Mutating an antibody Fv against a HIT domain-containing protein

The starting design is an antibody Fv that sits across strands, loops and a helical patch of a HIT domain-containing protein from the Microgenomates group. All structures and binding outcomes here are computed, not measured.

Target sequence: MNDTSTGSVQDCVFCKIVAGEIPAKKEYEDNDILVFRDIHPKATIHLLIVPKKHIEQFADLVDDTWEIWLKMNKMAQELIASFELRKVGYRLVVNGAGAALIQHLHLHLLGEIEHTMDI

Starting design: VH: QVQLQQSGPRLVRPSQTLSLTCAISGDSVNKRLVDWSWIRQSPSRGLEWLGRTFYRIKWLNDYAVSVKSRITVNPDTSRNQFTLQLNSVTPEDTALYYCAREGVSGREGPSGFSYWGQGTLVTVSS VL: QSALTQPASVSGSPGQSITISCTGTSSDIGFENWVSWYQQHPDKAPKVLLYEASKRASGVSSRFSGSKSGNTASLTISGLQAEDQADYHCSSLAGGGTDVFGGGTKLTVL

Here is the predicted structure of the unmutated complex.
């Protein structure tokens, strides 16, 4: 039976990036997670932390994928430390459903952002 | 100002390992947001990117598919350099070898290979 | 063969404009603006001219401009000068996080 989600693996840009079909500037990779640069950055540092498994959005997390979400957030904390973003400001953003352009769970890490940046 | 100085032998026999060193001044090999690459040039293939090493949270590597089984690119933070090792060379590996620094957009300036070593012509011959 | 296709040679007279193309597959060049252009004079290392398809590197003349549409990037040199005679190379980030180069273009200034 076809999955009723709109983000099938064949059409997913992030799945293609994970598979190496679409290029991305990698910043970190392990068995579960890929971190790469956003090509249209909204801040001096703009990274996308992405599970290799196709998960459409935050609301779809269940027991086994919750562990992947935990890894993604620990990775964000490590990247904040590595890029020294505590000194210059950072923001973590997860978009879901109509707020997301790509229906593959991704955590934005924005660094070197001004205090007045709108929410 | 960033400068890259290459060293290594200019003649290597077939089946041996080609080893080159790129010494960095004006920058650190473990600088985040930049990548350190080896690129070679020959009349028959033009410029060919071979691989890179880079540090973010840990050291990572990317290698060209054509050489992936034979190549290693290693950093050396104590000497502020990085090396190319290419195993089991053949005459087809004869080329002018360059090291280069690749920037990533954002904090560290322009992307692309903005700094190049002077080049080392390596001949693979009996 | 090179992953990116460039014409082997182009020529022009001083003062003219010329354009060098760089074409590849979607996975080698087509998704985003990760294209760079390099000028190489004889016996010299390449020098970056453009990055991110159209941005000029520091100190590069405004006579050099670039664009990208789909799987094809273009380098345009306007007001051609004798010192522009050189080899020109394109590169792009490709799938799997690798880099690919074009075969190179020899520009002759007549």
């Amino acid at each position: 039976m076809n999955d009723t989600s709109t983000g099938s693996v064949q059409d997913c840009v992030f799945c293609k990036i994970v598979a190496g079909e679409i290029p991305a500037k990698k910043e970190y990779e392990d068995n579960d997670i890929l971190v790469f640069r956003d090509i249209h950055p909204k801040a001096t540092i703009h990274l996308l932390i992405v599970p290799k498994k196709h998960i459409e959005q935050f609301a779809d997390l269940v027991d086994d994928t919750w562990e992947i979400w935990l890894k993604m957030n620990k990775m964000a904390q490590e990247l904040i430390a590595s890029f020294e973003l505590r000194k210059v400001g950072y923001r973590l953003v997860v978009n879901g459903a109509g707020a997301a352009l790509i229906q593959h769970l991704h955590l934005h890490l924005l660094g070197e952002i001004e205090h007045t940046m709108d929410i | 100002q960033v400068q890259l100085q290459q060293s290594g032998p200019r003649l290597v026999r077939p089946s041996q390992t080609l080893s080159l060193t790129c010494a960095i001044s004006g920058d650190s090999v473990n600088k985040r947001l930049v990548d350190w690459s080896w690129i070679r040039q020959s009349p028959s293939r033009g410029l060919e990117w071979l691989g890179r090493t880079f540090y973010r949270i840990k050291w990572l590597n990317d290698y060209a598919v054509s050489v992936k089984s034979r190549i290693t690119v290693n950093p050396d933070t104590s000497r502020n350099q990085f090396t190319l090792q290419l195993n089991s060379v053949t005459p087809e590996d004869t080329a002018l070898y360059y090291c280069a620094r690749e920037g990533v957009s954002g904090r560290e300036g322009p992307s692309g290979f903005s700094y190049w070593g002077q080049g080392t012509l390596v001949t693979v011959s009996s | 063969q090179s992953a990116l296709t460039q014409p082997a040679s182009v020529s022009g007279s001083p003062g003219q404009s010329i354009t060098i193309s760089c074409t590849g597959t979607s996975s080698d060049i087509g998704f985003e603006n990760w294209v760079s252009w390099y000028q190489q004079h004889p016996d010299k290392a390449p020098k970056v001219l453009l990055y991110e398809a159209s941005k000029r590197a520091s100190g590069v003349s405004s006579r050099f401009s670039g664009s990208k549409s789909g799987n094809t990037a273009s380098l345009t040199i306007s007001g051609l000068q004798a010192e522009d005679q050189a080899d020109y190379h394109c590169s792009s980030l490709a799938g799997g996080g690798t880099d690919v180069f074009g075969g190179g273009t020899k520009l002759t200034v007549l």

HC and LC mark the binder's heavy and light chains, each numbered sequentially. HC Ile57 rests against target Tyr28, Met75, Glu78 and Leu79, while LC Phe31, Trp34 and Leu93 cover the region around target Pro23 and Ile39. Salt bridges join HC Arg56, Asp62, Glu102 and Arg107 to target Glu27, Lys26, Lys25 and Glu112, respectively. Each design is compared with the parent sequence, meaning the best one so far.

What is HC I57L + HC R107E likely to do to binding?

Prediction: Likely diminish it greatly. In the parent sequence, HC Ile57 occupies the patch by target Tyr28, and HC Arg107 pairs with target Glu112. The new design has no reliable modelled placement, so its contacts cannot be read. Charge repulsion and a poorly fitting leucine are both possible causes.

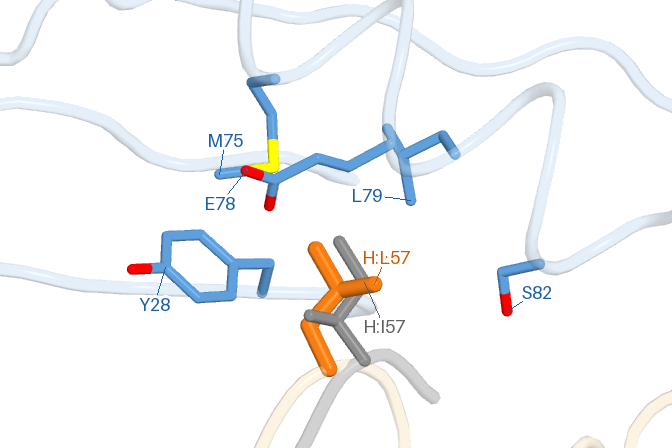
HC I57L beside target Tyr28, Met75, Glu78 and Leu79, with the old side chain gray, the new one orange and target residues blue. Throughout, dashed lines are the polar contacts of just the one model drawn; a bond that most other predictions lack is treated as absent in the text.

Would you expect HC R107K to help this binder engage the target?

Prediction: No, engagement seems about the same. Arginine touches target Ile45 and forms a salt bridge with Glu112, whereas lysine only grazes target Thr44. This suggests that the bridge is dispensable here, at least while the position stays positive.

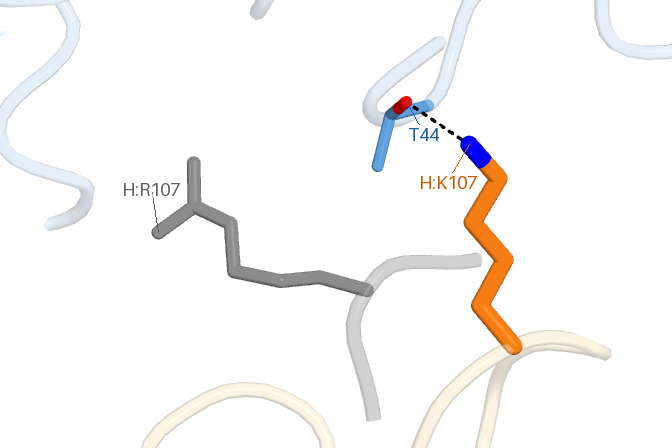
HC R107K near target Thr44, with the old binder overlaid on the new pose.

Does the HC L33R + HC I57V design still hold onto the target as well as before?

Prediction: Yes, and even better, so it becomes the parent sequence. HC Leu33 offers only nonpolar contact with target Ile45 and Phe83. Arginine stays against Phe83, hydrogen-bonds to its backbone and takes over the salt bridge to target Glu112, while HC Arg107 moves to the backbone of target Pro41 and Lys42. HC Val57 keeps isoleucine's neighbours. The new polar network is a plausible reason for the gain, but neither mutation is tested alone.

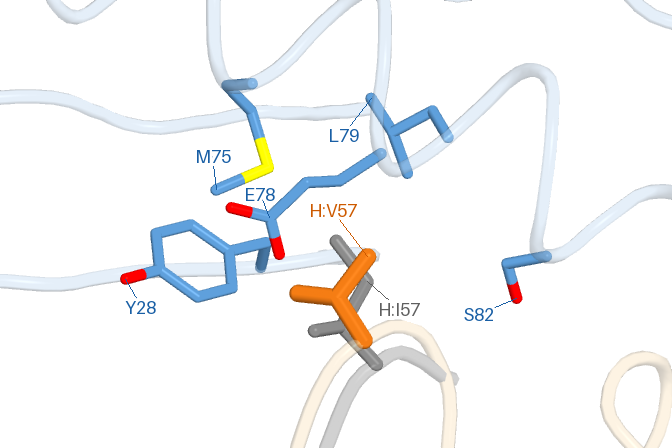
HC I57V among target Tyr28, Met75, Glu78 and Leu79.

Is the HC E108S + LC L93R design a stronger binder than the parent sequence?

Prediction: No, much weaker. Serine gives up HC Glu108's salt bridge to target Arg37 and its contact with Ile45. LC Leu93 lies along target Pro23, Ala24 and Lys25, whereas arginine brings a positive charge close to that lysine. Lost attraction and added repulsion may both contribute.

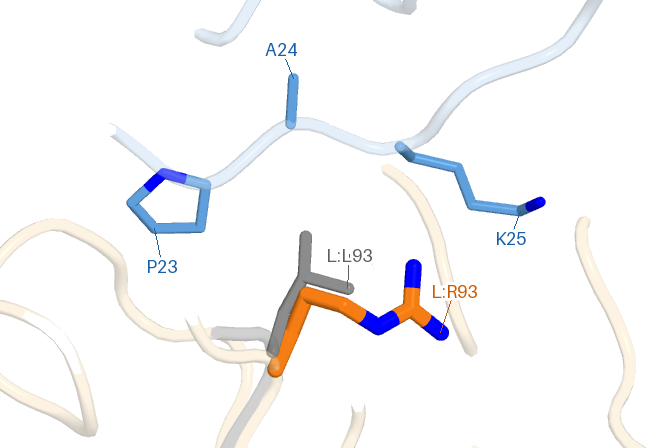
LC L93R beside target Pro23, Ala24 and Lys25.

What is HC R33Y + HC S105T likely to do to binding?

Prediction: Likely diminish it. HC Tyr33 preserves arginine's contact and backbone hydrogen bond with target Phe83 but cannot form a salt bridge to Glu112. HC Arg107 returns to that glutamate, leaving target Pro41 and Lys42. Serine and threonine at HC 105 both merely brush target Arg37, so the contacts point toward HC 33 without proving it responsible.

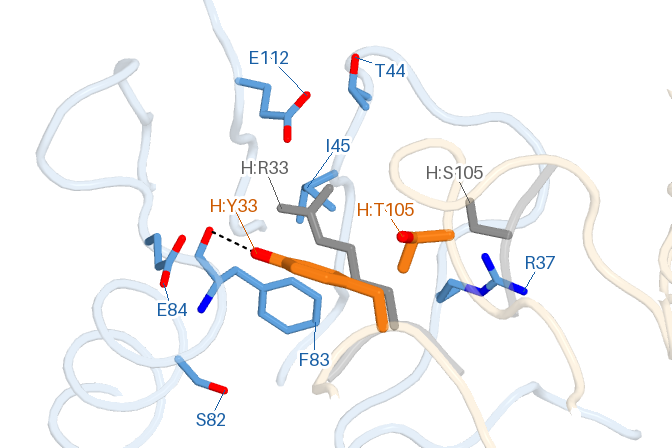
HC R33Y + HC S105T with target Arg37, Ile45, Phe83 and Glu112.

Would you expect LC W34F to help this binder engage the target?

Prediction: Yes, it should help greatly, and it joins the parent sequence. Tryptophan touches target Ile39, while phenylalanine reaches both Ile39 and Pro23. Nearby, LC Phe31 gains contact with Ile39, and LC Ser27 and Asn33 form hydrogen bonds to the backbone of target Glu21 and Ile39, respectively. Although some contacts elsewhere are lost, the smaller ring seems to let this whole loop settle more snugly.

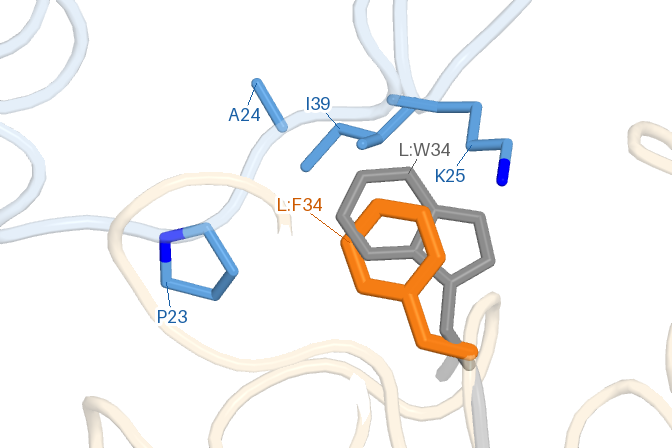
LC W34F with target Pro23, Ala24, Lys25 and Ile39.

Does the HC S105N + LC G97F design still hold onto the target as well as before?

Prediction: Yes, about as well, and the parent sequence stays unchanged. Asparagine, like serine, only skims target Arg37. LC Gly97 scarcely reaches target Ala24, whereas phenylalanine spreads over Ile17, Ala24, Lys26 and Leu34. LC Leu93 meanwhile loses target Pro23. Touching more of the target does not necessarily improve predicted binding.

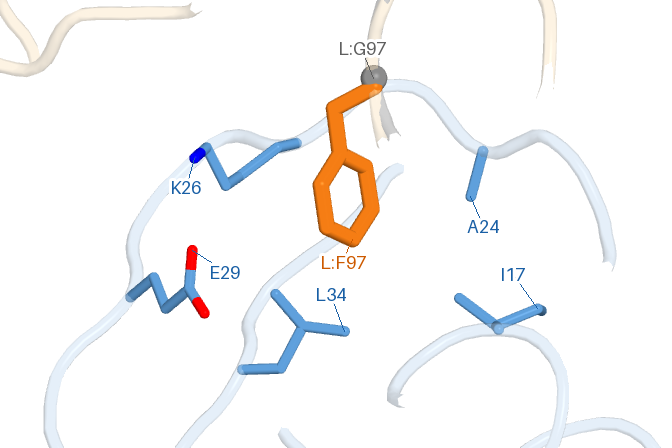
LC G97F among target Ile17, Ala24, Lys26 and Leu34.

Is the HC R52Q + LC F31Q design a stronger binder than the parent sequence?

Prediction: No, far weaker. HC Gln52 removes a positive charge near target Lys25 but finds no lasting contact. LC Gln31 still meets target Ile22 and Pro23, yet loses phenylalanine's contact with Ile39. A polar amide probably suits this hydrophobic surface poorly, though the two mutations' effects cannot be separated.

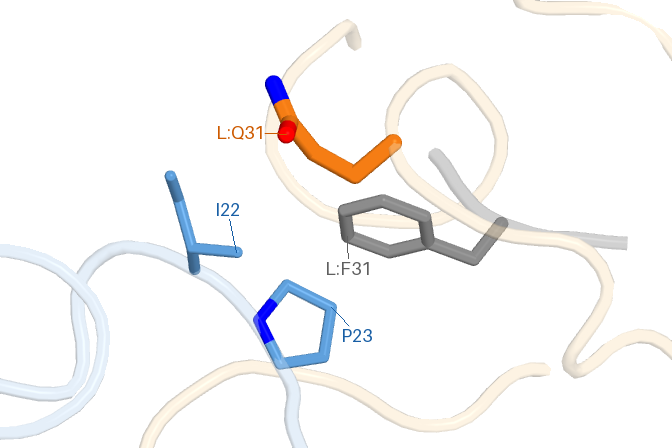
LC F31Q beside target Ile22 and Pro23, with the old binder overlaid on the new pose.

What is LC D28N likely to do to binding?

Prediction: Likely diminish it. Aspartate has no persistent target contact, and asparagine only grazes target Pro23. However, LC Phe31 and Asn33 both lose their hold on target Ile39, suggesting that the aspartate helps shape their loop.

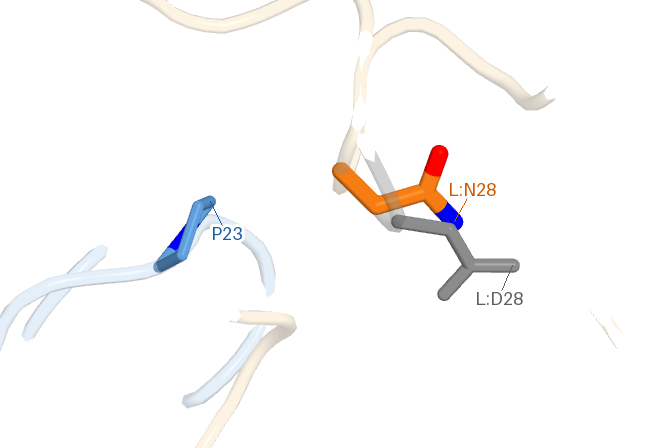
LC D28N near target Pro23.

Would you expect HC R56Y to help this binder engage the target?

Prediction: No, it should hinder engagement severely. HC Arg56 forms a salt bridge with target Glu27, leans on Phe83 and makes a backbone hydrogen bond to Ser82. Tyrosine touches target Lys26 and Glu27 and replaces a like-charge encounter with Arg37 by a hydrogen bond. That apparently cannot repay the lost charge pairing and helix contacts.

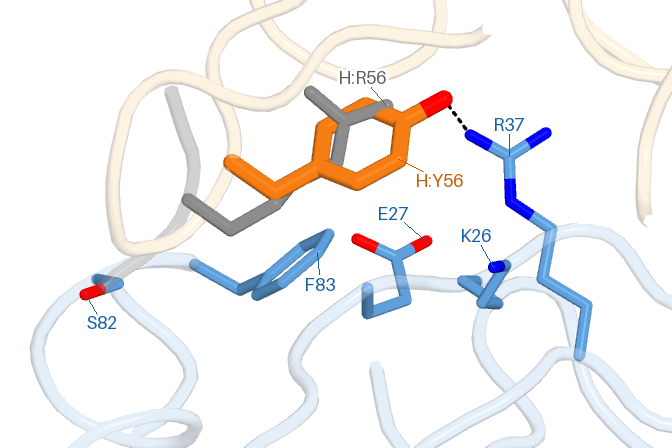
HC R56Y with target Lys26, Glu27, Arg37, Ser82 and Phe83.

Does the HC R32K design still hold onto the target as well as before?

Prediction: Yes, roughly as well, though it is not carried forward. Arginine hydrogen-bonds to the side chain and backbone of target Ser82, while lysine simply rests against it. Those bonds appear to add little, perhaps because water can replace them.

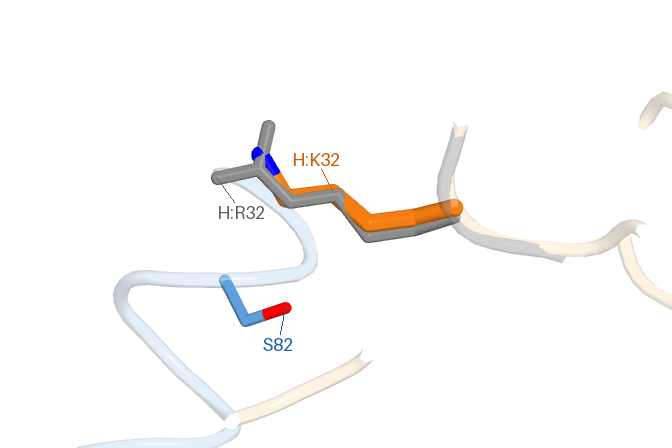
HC R32K beside target Ser82.

Is the HC R33F + LC A94Y design a stronger binder than the parent sequence?

Prediction: No, weaker by a wide margin. HC Phe33 lies against target Ile45 and Phe83 but lacks arginine's hydrogen bond to the Phe83 backbone and its bridge to Glu112. LC 94 hardly meets target Pro23 as either alanine or tyrosine. The result fits a preference for arginine at HC 33, although the bulky tyrosine may carry its own cost.

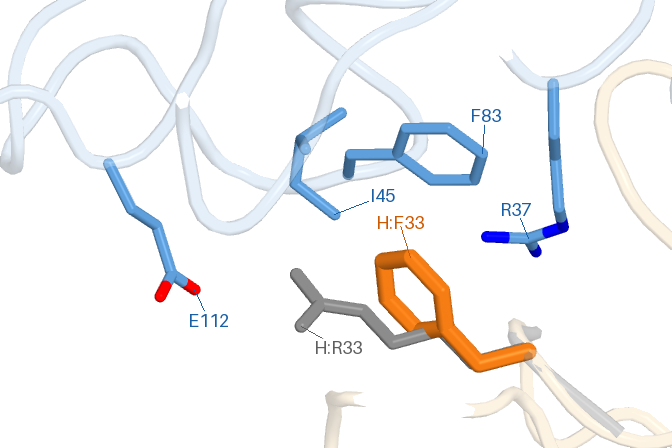
HC R33F with target Arg37, Ile45, Phe83 and Glu112.

What is LC G96L likely to do to binding?

Prediction: Likely diminish it sharply. Glycine's main chain hydrogen-bonds to that of target Gly20. Leucine trades this for contact with target Ala24, Lys26 and Leu34, and the bridge from HC Glu102 to target Lys25 disappears. Glycine probably permits a close approach or a backbone shape that leucine cannot.

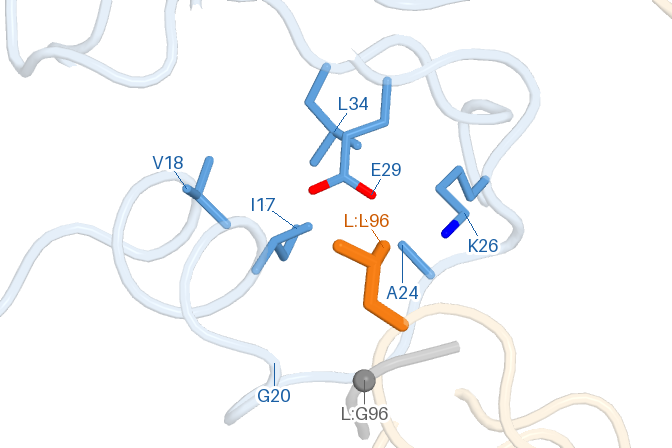
LC G96L with target Gly20, Ala24, Lys26 and Leu34.

Would you expect HC V57L to help this binder engage the target?

Prediction: No, it should hinder engagement. Both side chains touch target Tyr28, Met75, Glu78 and Leu79, so the contacts do not explain the difference. The site may prefer branching close to the backbone, which valine and isoleucine have and leucine lacks.

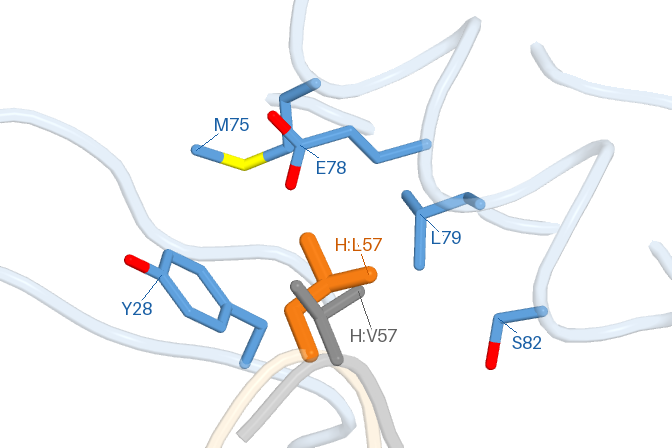
HC V57L among target Tyr28, Met75, Glu78 and Leu79.

Does the HC V104D + HC S105Q design still hold onto the target as well as before?

Prediction: Yes, about as well, leaving the parent sequence in place. HC Val104 lies against target Lys25 and Arg37, while aspartate only brushes Arg37. Glutamine extends serine's marginal contact to cover target Arg37 and Ile45, but HC Glu108 loses its bridge to Arg37. Gains and losses may cancel.

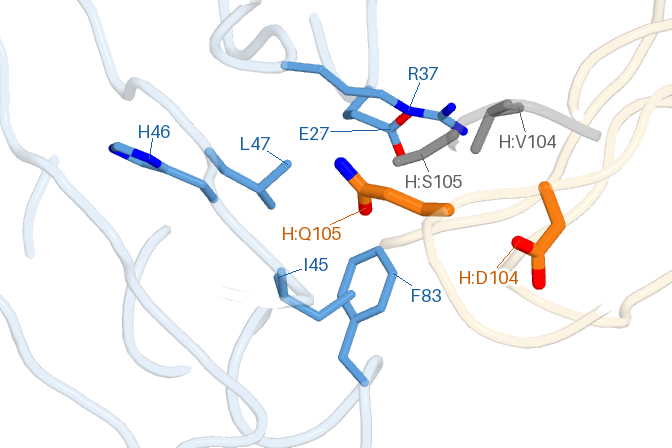
HC V104D + HC S105Q with target Glu27, Arg37 and Ile45, the old binder overlaid on the new pose.

Is the HC E102W + LC S27W design a stronger binder than the parent sequence?

Prediction: No, much weaker. HC Trp102 touches target Lys25 but cannot balance its charge as glutamate does. LC Trp27 meets target Ile22 and Pro23 in place of serine's hydrogen bond to the Glu21 backbone. Each mutation exchanges a specific polar interaction for bulk, and either could account for the decline.

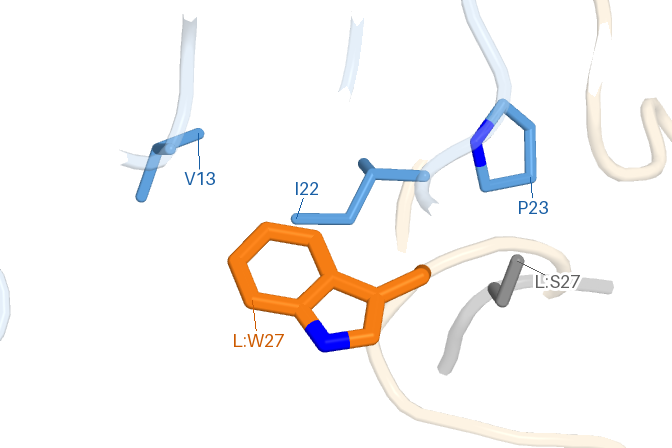
LC S27W near target Val13, Ile22 and Pro23, with the old binder overlaid on the new pose.

The best design overall carries HC L33R + HC I57V + LC W34F. It is predicted to bind far better than the starting design, and its interface is modelled with confidence.

Final design: VH: QVQLQQSGPRLVRPSQTLSLTCAISGDSVNKRRVDWSWIRQSPSRGLEWLGRTFYRVKWLNDYAVSVKSRITVNPDTSRNQFTLQLNSVTPEDTALYYCAREGVSGREGPSGFSYWGQGTLVTVSS VL: QSALTQPASVSGSPGQSITISCTGTSSDIGFENFVSWYQQHPDKAPKVLLYEASKRASGVSSRFSGSKSGNTASLTISGLQAEDQADYHCSSLAGGGTDVFGGGTKLTVL

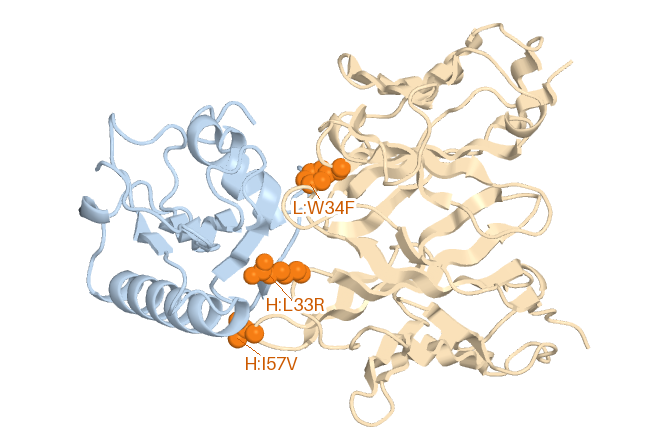
The final complex, with the target pale blue, the binder pale orange and side chains that differ from the start as orange spheres.

Around target Pro23 and Ile39, the predictions favor well-fitted hydrophobic side chains: phenylalanine at LC 31, leucine at LC 93 and, most clearly, phenylalanine over tryptophan at LC 34. They also favor keeping LC Ser27, Asn33 and Gly96, which bond to the target backbone, and LC Asp28, which seems to support its loop indirectly.

On the heavy chain, they favor matched charges: Arg33 for target Glu112, Arg56 for target Glu27, Glu102 for target Lys25 and Glu108 for target Arg37. Of these, only HC Arg56 is tested alone. At HC 57, compact valine suits the patch by target Tyr28. HC 32, 104 and 105 and LC 97 appear more tolerant.

The changes to avoid, on these predictions, are aromatic replacements for HC Arg33, Arg56 or Glu102, leucine at HC 57 or LC 96, and added positive charge beside target Lys25.